Student: The target is a DUF1579 family protein from Cytophagales: MATENTQPTTAHKLMGTLEGRWRTQGQTVATKDAPSIKIEGTDTYEWLPGGFFMIHRVDVRMGTDDAKTLEVIGYDVATNTYLTTFFDNLGNTGSYRATVHGDVWTFQGAADRATLTISDRGNAMRAHWERTDDGVHWQDWMQISLTRL

The starting design is a 94-residue minibinder: MNPFRKLASVEKEGYFVELQASPSQPGKMVLEIVDKETGEVYFLYLNKNNDEELKEIYEELKRMYEEGKSKEEIAEFIAENFDVLMEALRKQYQ

Computed backbone of the complex, before any changes:
Amino acid sequence: MATENTQPTTAHKLMGTLEGRWRTQGQTVATKDAPSIKIEGTDTYEWLPGGFFMIHRVDVRMGTDDAKTLEVIGYDVATNTYLTTFFDNLGNTGSYRATVHGDVWTFQGAADRATLTISDRGNAMRAHWERTDDGVHWQDWMQISLTRL
Amino acid sequence: MNPFRKLASVEKEGYFVELQASPSQPGKMVLEIVDKETGEVYFLYLNKNNDEELKEIYEELKRMYEEGKSKEEIAEFIAENFDVLMEALRKQYQ
Repeated sequence: MATENTQPTTAHKLMGTLEGRWRTQGQTVATKDAPSIKIEGTDTYEWLPGGFFMIHRVDVRMGTDDAKTLEVIGYDVATNTYLTTFFDNLGNTGSYRATVHGDVWTFQGAADRATLTISDRGNAMRAHWERTDDGVHWQDWMQISLTRL
Repeated sequence: MNPFRKLASVEKEGYFVELQASPSQPGKMVLEIVDKETGEVYFLYLNKNNDEELKEIYEELKRMYEEGKSKEEIAEFIAENFDVLMEALRKQYQ
């Protein structure tokens, strides 16, 4: 049976938990070869008209470098997962596949993953980013707090 | 932060399987494998696996990509080797 996407579903509406403007604060995890780098700025999530896609903009500074990303978040009915596509200020593009269980979103890519935990009745989020070269050994990368503005 | 280019995909036995390659890290190729029933997402790391059967599949996929084979040709090859790929996935995550 073909899906026509004539109305947003519960899965689409769950993205609404993210909607809004957020103050972003965090840092990278220090390693043997690199110090912790401070992360500060904003994240915004805005519905694309229609209710099927969330537009996510990252506007942060990582140390002295700007990090600006446009990410489109949608729901992929073929896999019953969320699928994102991002574009950044360095010319990179990529995707994450995501699921949500309760207040926890998990974004999985080939080389990294993020666990985003929503708290404070929807007014705070924390993101824990990890990296991998093999899918088995994961290294902490970034710890990020977001508070609703 | 580590972009991957989507090369080909196929659905088989309730899984979505997609070949992806890193444009910036030569030779790094993965299969994204999604269990469509549960939504569980896995990545099979082709360039770092010690399994001899998987190593042969990886080298063929790399060659097919370098030769410009169609998405359909690559997808068919993935489907033909599905059982080997799933066994390798199980070994990677045990």

How does it sit?

Tutor: All structures and outcomes here are computed, not measured. The binder's sheet lies across target strands and loops. Binder Phe16 and Val34 meet target Thr79 and Arg97, and binder Glu32 forms a salt bridge with that arginine. Binder Phe4, Val30, Phe43 and Tyr45 gather around target Ala110.

Student: Each step mutates the incumbent, the best binder so far. What about Met1→Leu, Phe4→Gln, Phe16→Ile and Val34→Ala?

Tutor: Met1 grazes target Phe86, Tyr96, Asp112 and Trp141; the others cover target Ala110, Thr79 and Arg97. The variant scores far below the start, with no reliable placement. Lost nonpolar bulk may be responsible.

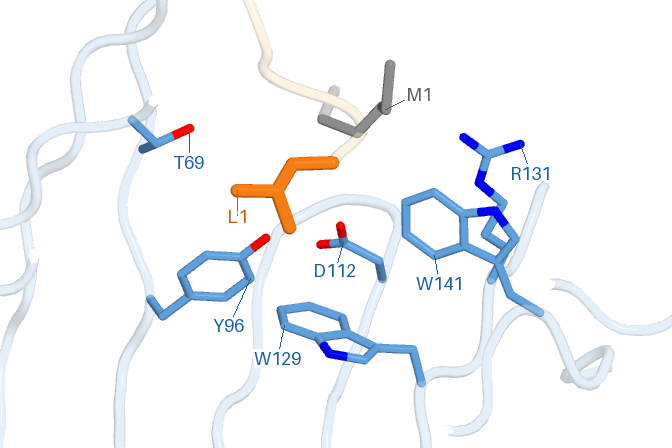
Met1→Leu near target Tyr96 and Trp141, with the old side chain gray, the new orange and target residues blue. Throughout, dashed lines are the polar contacts of just the one model drawn; a bond that most other predictions lack is treated as absent in the text.

Student: And Arg5→Lys, Val34→Ile, Lys55→Ala and Gln94→Glu?

Tutor: Only Val34 has steady partners, target Thr79 and Arg97. This set underperforms in silico. Ile34 keeps both, so the contacts leave the decline unexplained.

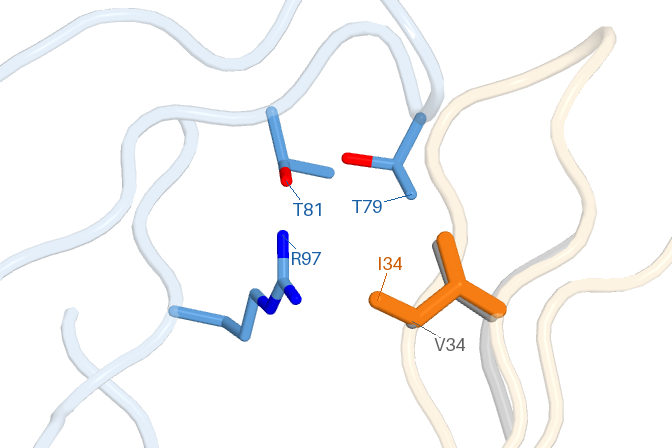
Val34→Ile beside target Thr79, Thr81 and Arg97.

Student: What of Met1→Ile, Asn2→Asp, Phe16→Ile and Lys36→Arg?

Tutor: Met1 and Phe16 sit as described, Asn2 touches target Ala111, and Lys36's backbone hydrogen-bonds to target Asn80. By the model, binding is far less likely. No dependable pose emerges. Asp2 might repel target Asp112, or Phe16's ring may be missed.

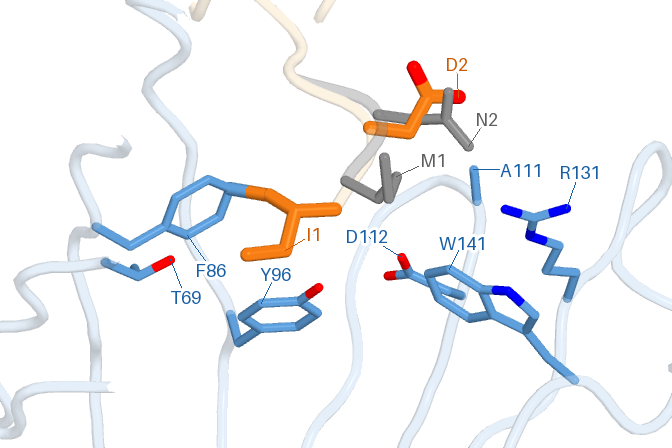
Met1→Ile and Asn2→Asp near target Tyr96, Ala111 and Asp112.

Student: How about Asn2→Ser and Val41→Ile?

Tutor: Asn2 rests on target Ala111, Val41 on target Arg97. The pair outperforms the start in silico and becomes the incumbent. Ser2 hydrogen-bonds to the target's Asp112 and Ala111 backbone and touches its Tyr96 and Gly109, while Ile41 adds target Thr81. A compact hydroxyl group and a longer nonpolar reach could each help.

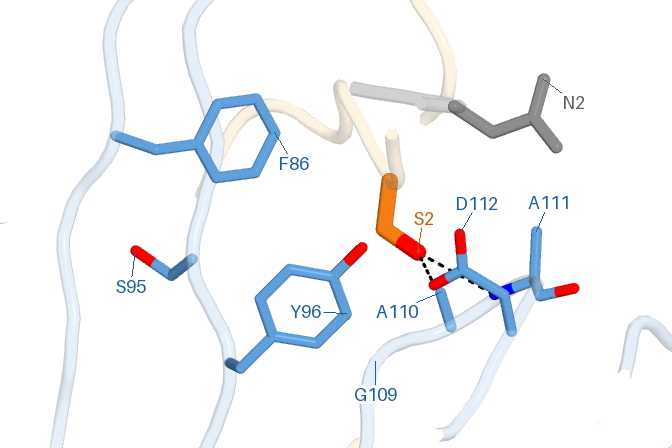
Asn2→Ser among target Tyr96, Gly109, Ala111 and Asp112.

Student: With those carried forward, what do Met1→Trp, Phe4→Thr, Gly39→Asp and Phe43→Ile do?

Tutor: Met1 skims the target's aromatic patch, and Gly39 its Thr79, Thr81 and Thr99. Phe4 meets target Ala110, and Phe43 spans target Gln108 to Ala110. The result scores far below the incumbent and cannot be placed with confidence. Removing both rings may weaken packing there.

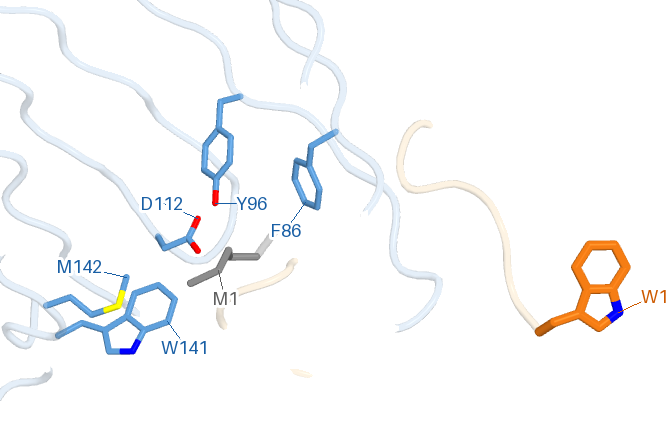
Met1→Trp, overlaid on the earlier pose, near target Phe86, Tyr96 and Trp141.

Student: And Phe4→Asp, Phe16→Gly, Lys36→Tyr and Phe43→Tyr?

Tutor: Phe4 and Phe43 share target Ala110, Phe16 leans on target Thr79, and Lys36 brushes target Ala78 to Asn80. These mutations are predicted to impair binding severely. The pose is uncertain; burying aspartate could be costly, and glycine often destabilizes strands.

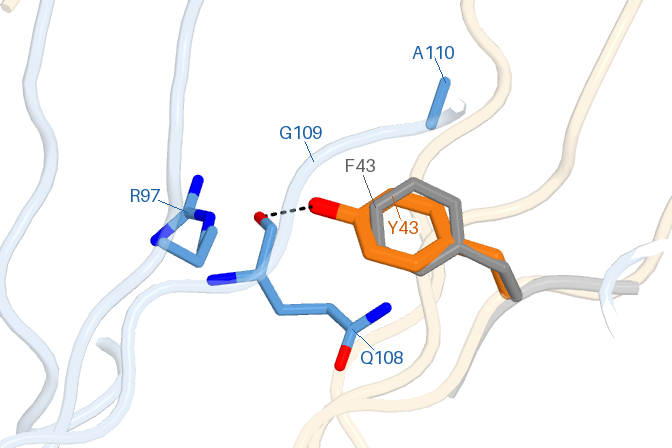
Phe43→Tyr near target Arg97, Gln108 and Ala110.

Student: What happens with Ile41→Asn, Tyr45→Pro, Lys48→Tyr and Gln92→Phe?

Tutor: Ile41 covers target Thr81 and Arg97. Tyr45 hydrogen-bonds to target Ala110's backbone and lies against the target's Asp133 loop, which Lys48 and Gln92 graze. This variant underperforms heavily in silico. The binder shifts: Asn41 bonds to target Gln108's backbone and Phe92 reaches target Val136, but Pro45 and Tyr48 lack steady partners, and links to target Ala111, Ser95 and Asp133 vanish. Proline plausibly disrupts the strand.

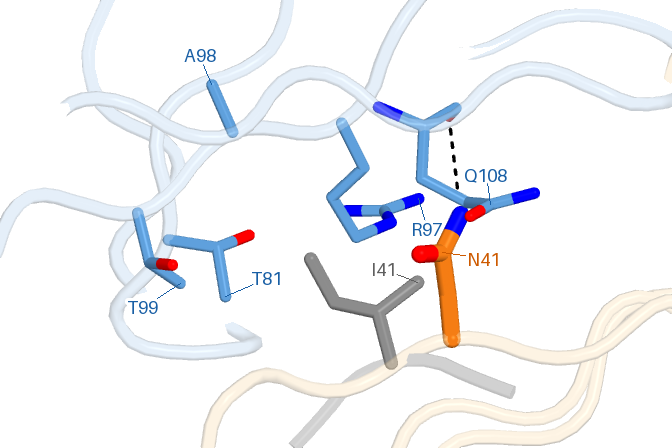
Ile41→Asn beside target Thr81, Arg97 and Gln108.

Student: What about Tyr45→His with Glu76→Lys?

Tutor: Tyr45 holds target Ala110's backbone; Glu76 has no lasting target contact. The pair scores about level with the incumbent, which stays. His45 preserves the hydrogen bond, suggesting that a smaller polar ring suffices. Binder Gln92 gains target Val136, while binder Lys28 loses its salt bridge to target Asp133.

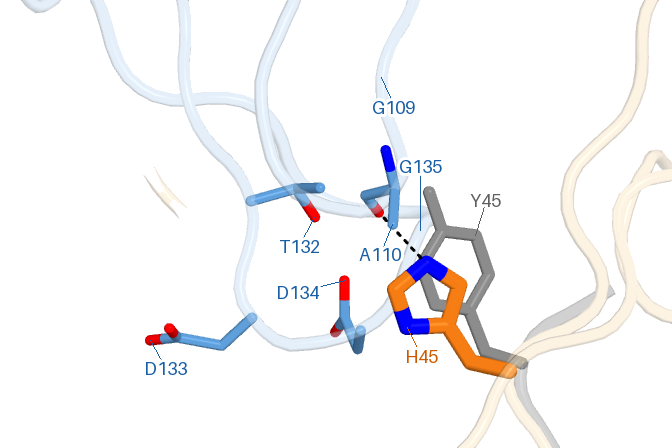
Tyr45→His near target Ala110, Asp134 and Gly135.

Student: And Tyr45→His with Val34→Ile?

Tutor: Tyr45 starts as before, with Val34 against target Thr79 and Arg97. This version is less likely to bind, by the model. Their main contacts persist, and binder Lys48 and Gln92 even gain some. Both Ile34 variants fall behind, so its extra bulk is suspect, though the contacts show no cause.

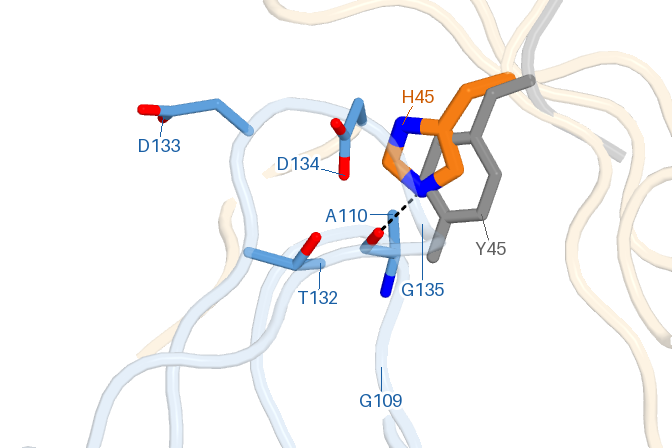
Tyr45→His alongside target Ala110 and Asp133 to Gly135.

Student: How do Lys6→Arg and Val30→Phe fare?

Tutor: Lys6 hydrogen-bonds to target Ser95, and Val30 sits against target Ala110. Predicted binding is greatly impaired, with no trustworthy arrangement. A ring at position 30 might crowd the interface, but arginine's effect cannot be separated.

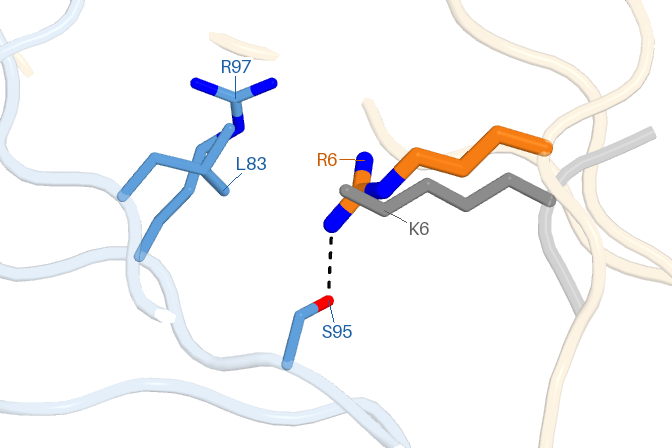
Lys6→Arg near target Leu83, Ser95 and Arg97.

Student: And Ser2→Val with Glu32→Lys?

Tutor: Ser2 bonds to target Ala111 and Asp112; Glu32 pairs with target Arg97. This step scores far below the incumbent and yields no convincing pose. Valine lacks serine's hydroxyl, and lysine may repel the arginine.

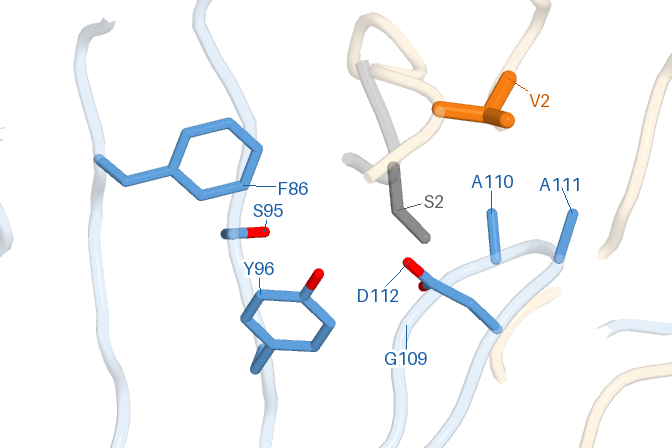
Ser2→Val beside target Tyr96, Ala111 and Asp112.

Student: What of Phe4→Val, Gly39→Ser, Ile41→Gln and Gln92→Thr?

Tutor: Phe4 contacts target Ala110, and Ile41 target Thr81 and Arg97. Gly39 skims the target's threonines, Gln92 its Asp134 and Val136. In silico, the set underperforms badly. Val4, Ser39 and Gln41 all make new hydrogen bonds to target backbone, but Val4 leaves target Ala110, Gln41 leaves target Thr81, and binder Phe16 leaves target Thr79. The added bonds apparently cannot repay the lost packing.

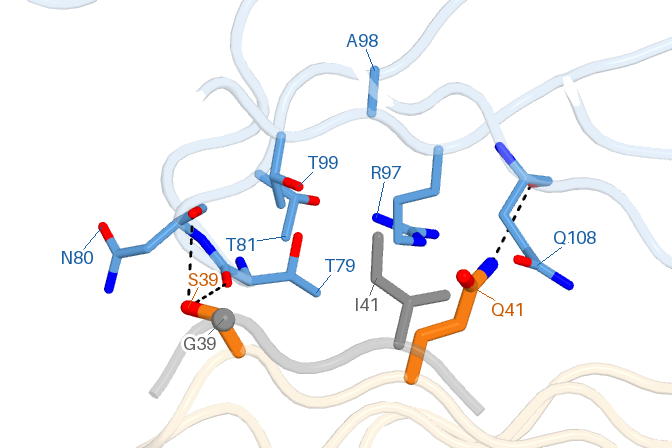
Ile41→Gln and Gly39→Ser near target Thr79, Asn80, Arg97 and Gln108.

Student: How about Phe4→Val, Glu32→Gln, Tyr45→Ile and Gln92→Met?

Tutor: Phe4 and Tyr45 engage target Ala110, Glu32 pairs with target Arg97, and Gln92 brushes target Asp134 and Val136. The model finds binding much less likely, and the placement is unresolved. Losing the rings and tyrosine's hydrogen bond may matter.

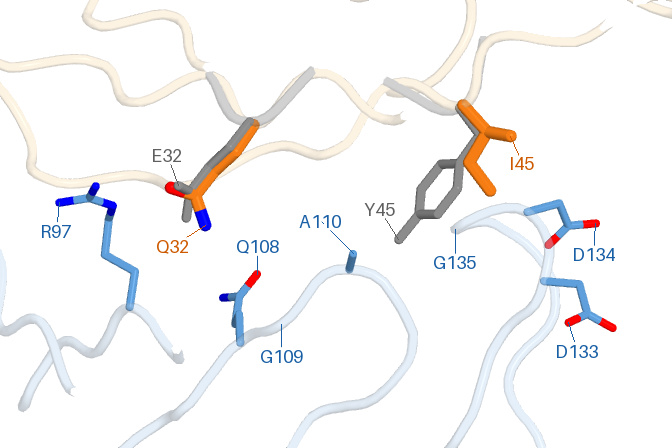
Tyr45→Ile and Glu32→Gln, overlaid on the earlier pose, near target Arg97, Ala110 and Asp134.

Student: And Phe43→Tyr with Lys48→Asn?

Tutor: Phe43 lies along target Gln108 to Ala110, and Lys48 just reaches target Asp133. The pair scores far below the incumbent. Tyr43 adds a bond to target Gln108's backbone, but binder Val30 loses target Ala110, and binder Tyr45 and Asn48 lose target Asp133. The hydroxyl may disturb nearby packing, or lysine's charge may be missed beside that acidic loop.

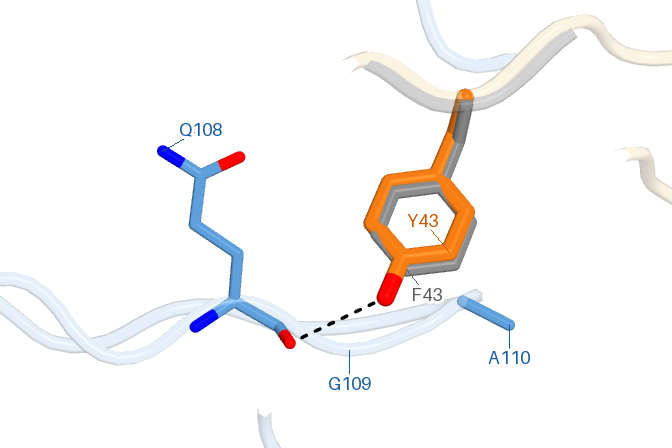
Phe43→Tyr against target Gln108, Gly109 and Ala110.

Student: What about Glu32→Met, Lys36→Arg, Phe43→Val and Tyr45→His?

Tutor: Glu32 pairs with target Arg97, Lys36 grazes target Ala78 to Asn80, Phe43 covers target Gln108 to Ala110, and Tyr45 bonds to that alanine. Together the mutations are predicted to improve binding greatly, and all are kept.

Met32 now lies on target Gln108 and Gly109, with Val43 also on that glutamine. Arg36 hydrogen-bonds to target Ala78's backbone and, through its own backbone, to target Asn80. His45 keeps its position's bond and adds target Ala111, while binder Gln92 bonds to target Gly135's backbone. The salt bridges to target Arg97 and Asp133 disappear, as do hydrogen bonds to target Ser95 and Ala111. Perhaps the smaller valine makes room for methionine and a closer fit, but no mutation can be credited alone.

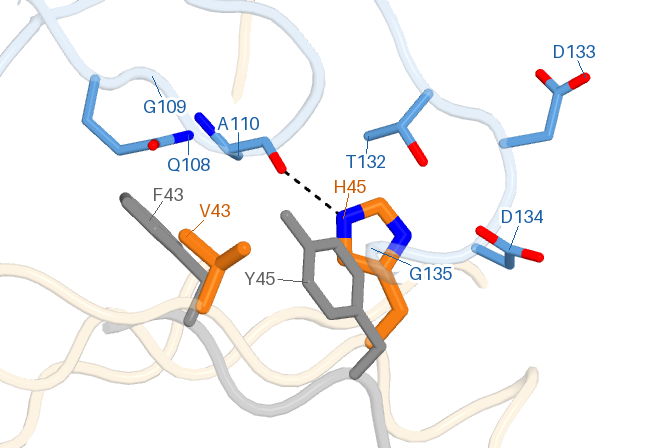
Tyr45→His and Phe43→Val near target Gln108, Ala110 and Asp134.

Student: Which design is best overall?

Tutor: That one, which scores far above the start and has a confidently predicted interface. It carries Asn2→Ser, Glu32→Met, Lys36→Arg, Val41→Ile, Phe43→Val and Tyr45→His: MSPFRKLASVEKEGYFVELQASPSQPGKMVLMIVDRETGEIYVLHLNKNNDEELKEIYEELKRMYEEGKSKEEIAEFIAENFDVLMEALRKQYQ

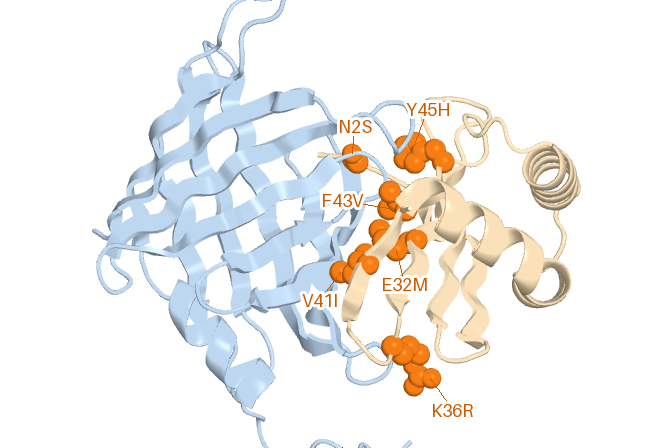
The whole final complex, with the target pale blue, the binder pale orange and mutated side chains as orange spheres.

Student: So what does this target want?

Tutor: The predictions favor fitted nonpolar cover: binder Phe4, Val30, Met32 and Val43 over target Gln108 to Ala111, and binder Phe16, Val34 and Ile41 around target Thr79, Thr81 and Arg97. At the edges they favor hydrogen-bonding residues: a small Ser2 by target Asp112, a long Arg36 reaching target Ala78, and a polar ring at binder position 45 for target Ala110's backbone. The starting salt bridges appear dispensable.

They disfavor binders that replace Phe4 or Phe16, enlarge Val30 or Val34, make positions 41 or 43 more polar, or remove the ring at 45. Those mutations all come in groups, so each warning is tentative, but extra hydrogen bonds repeatedly accompany worse predictions when the surrounding packing slips.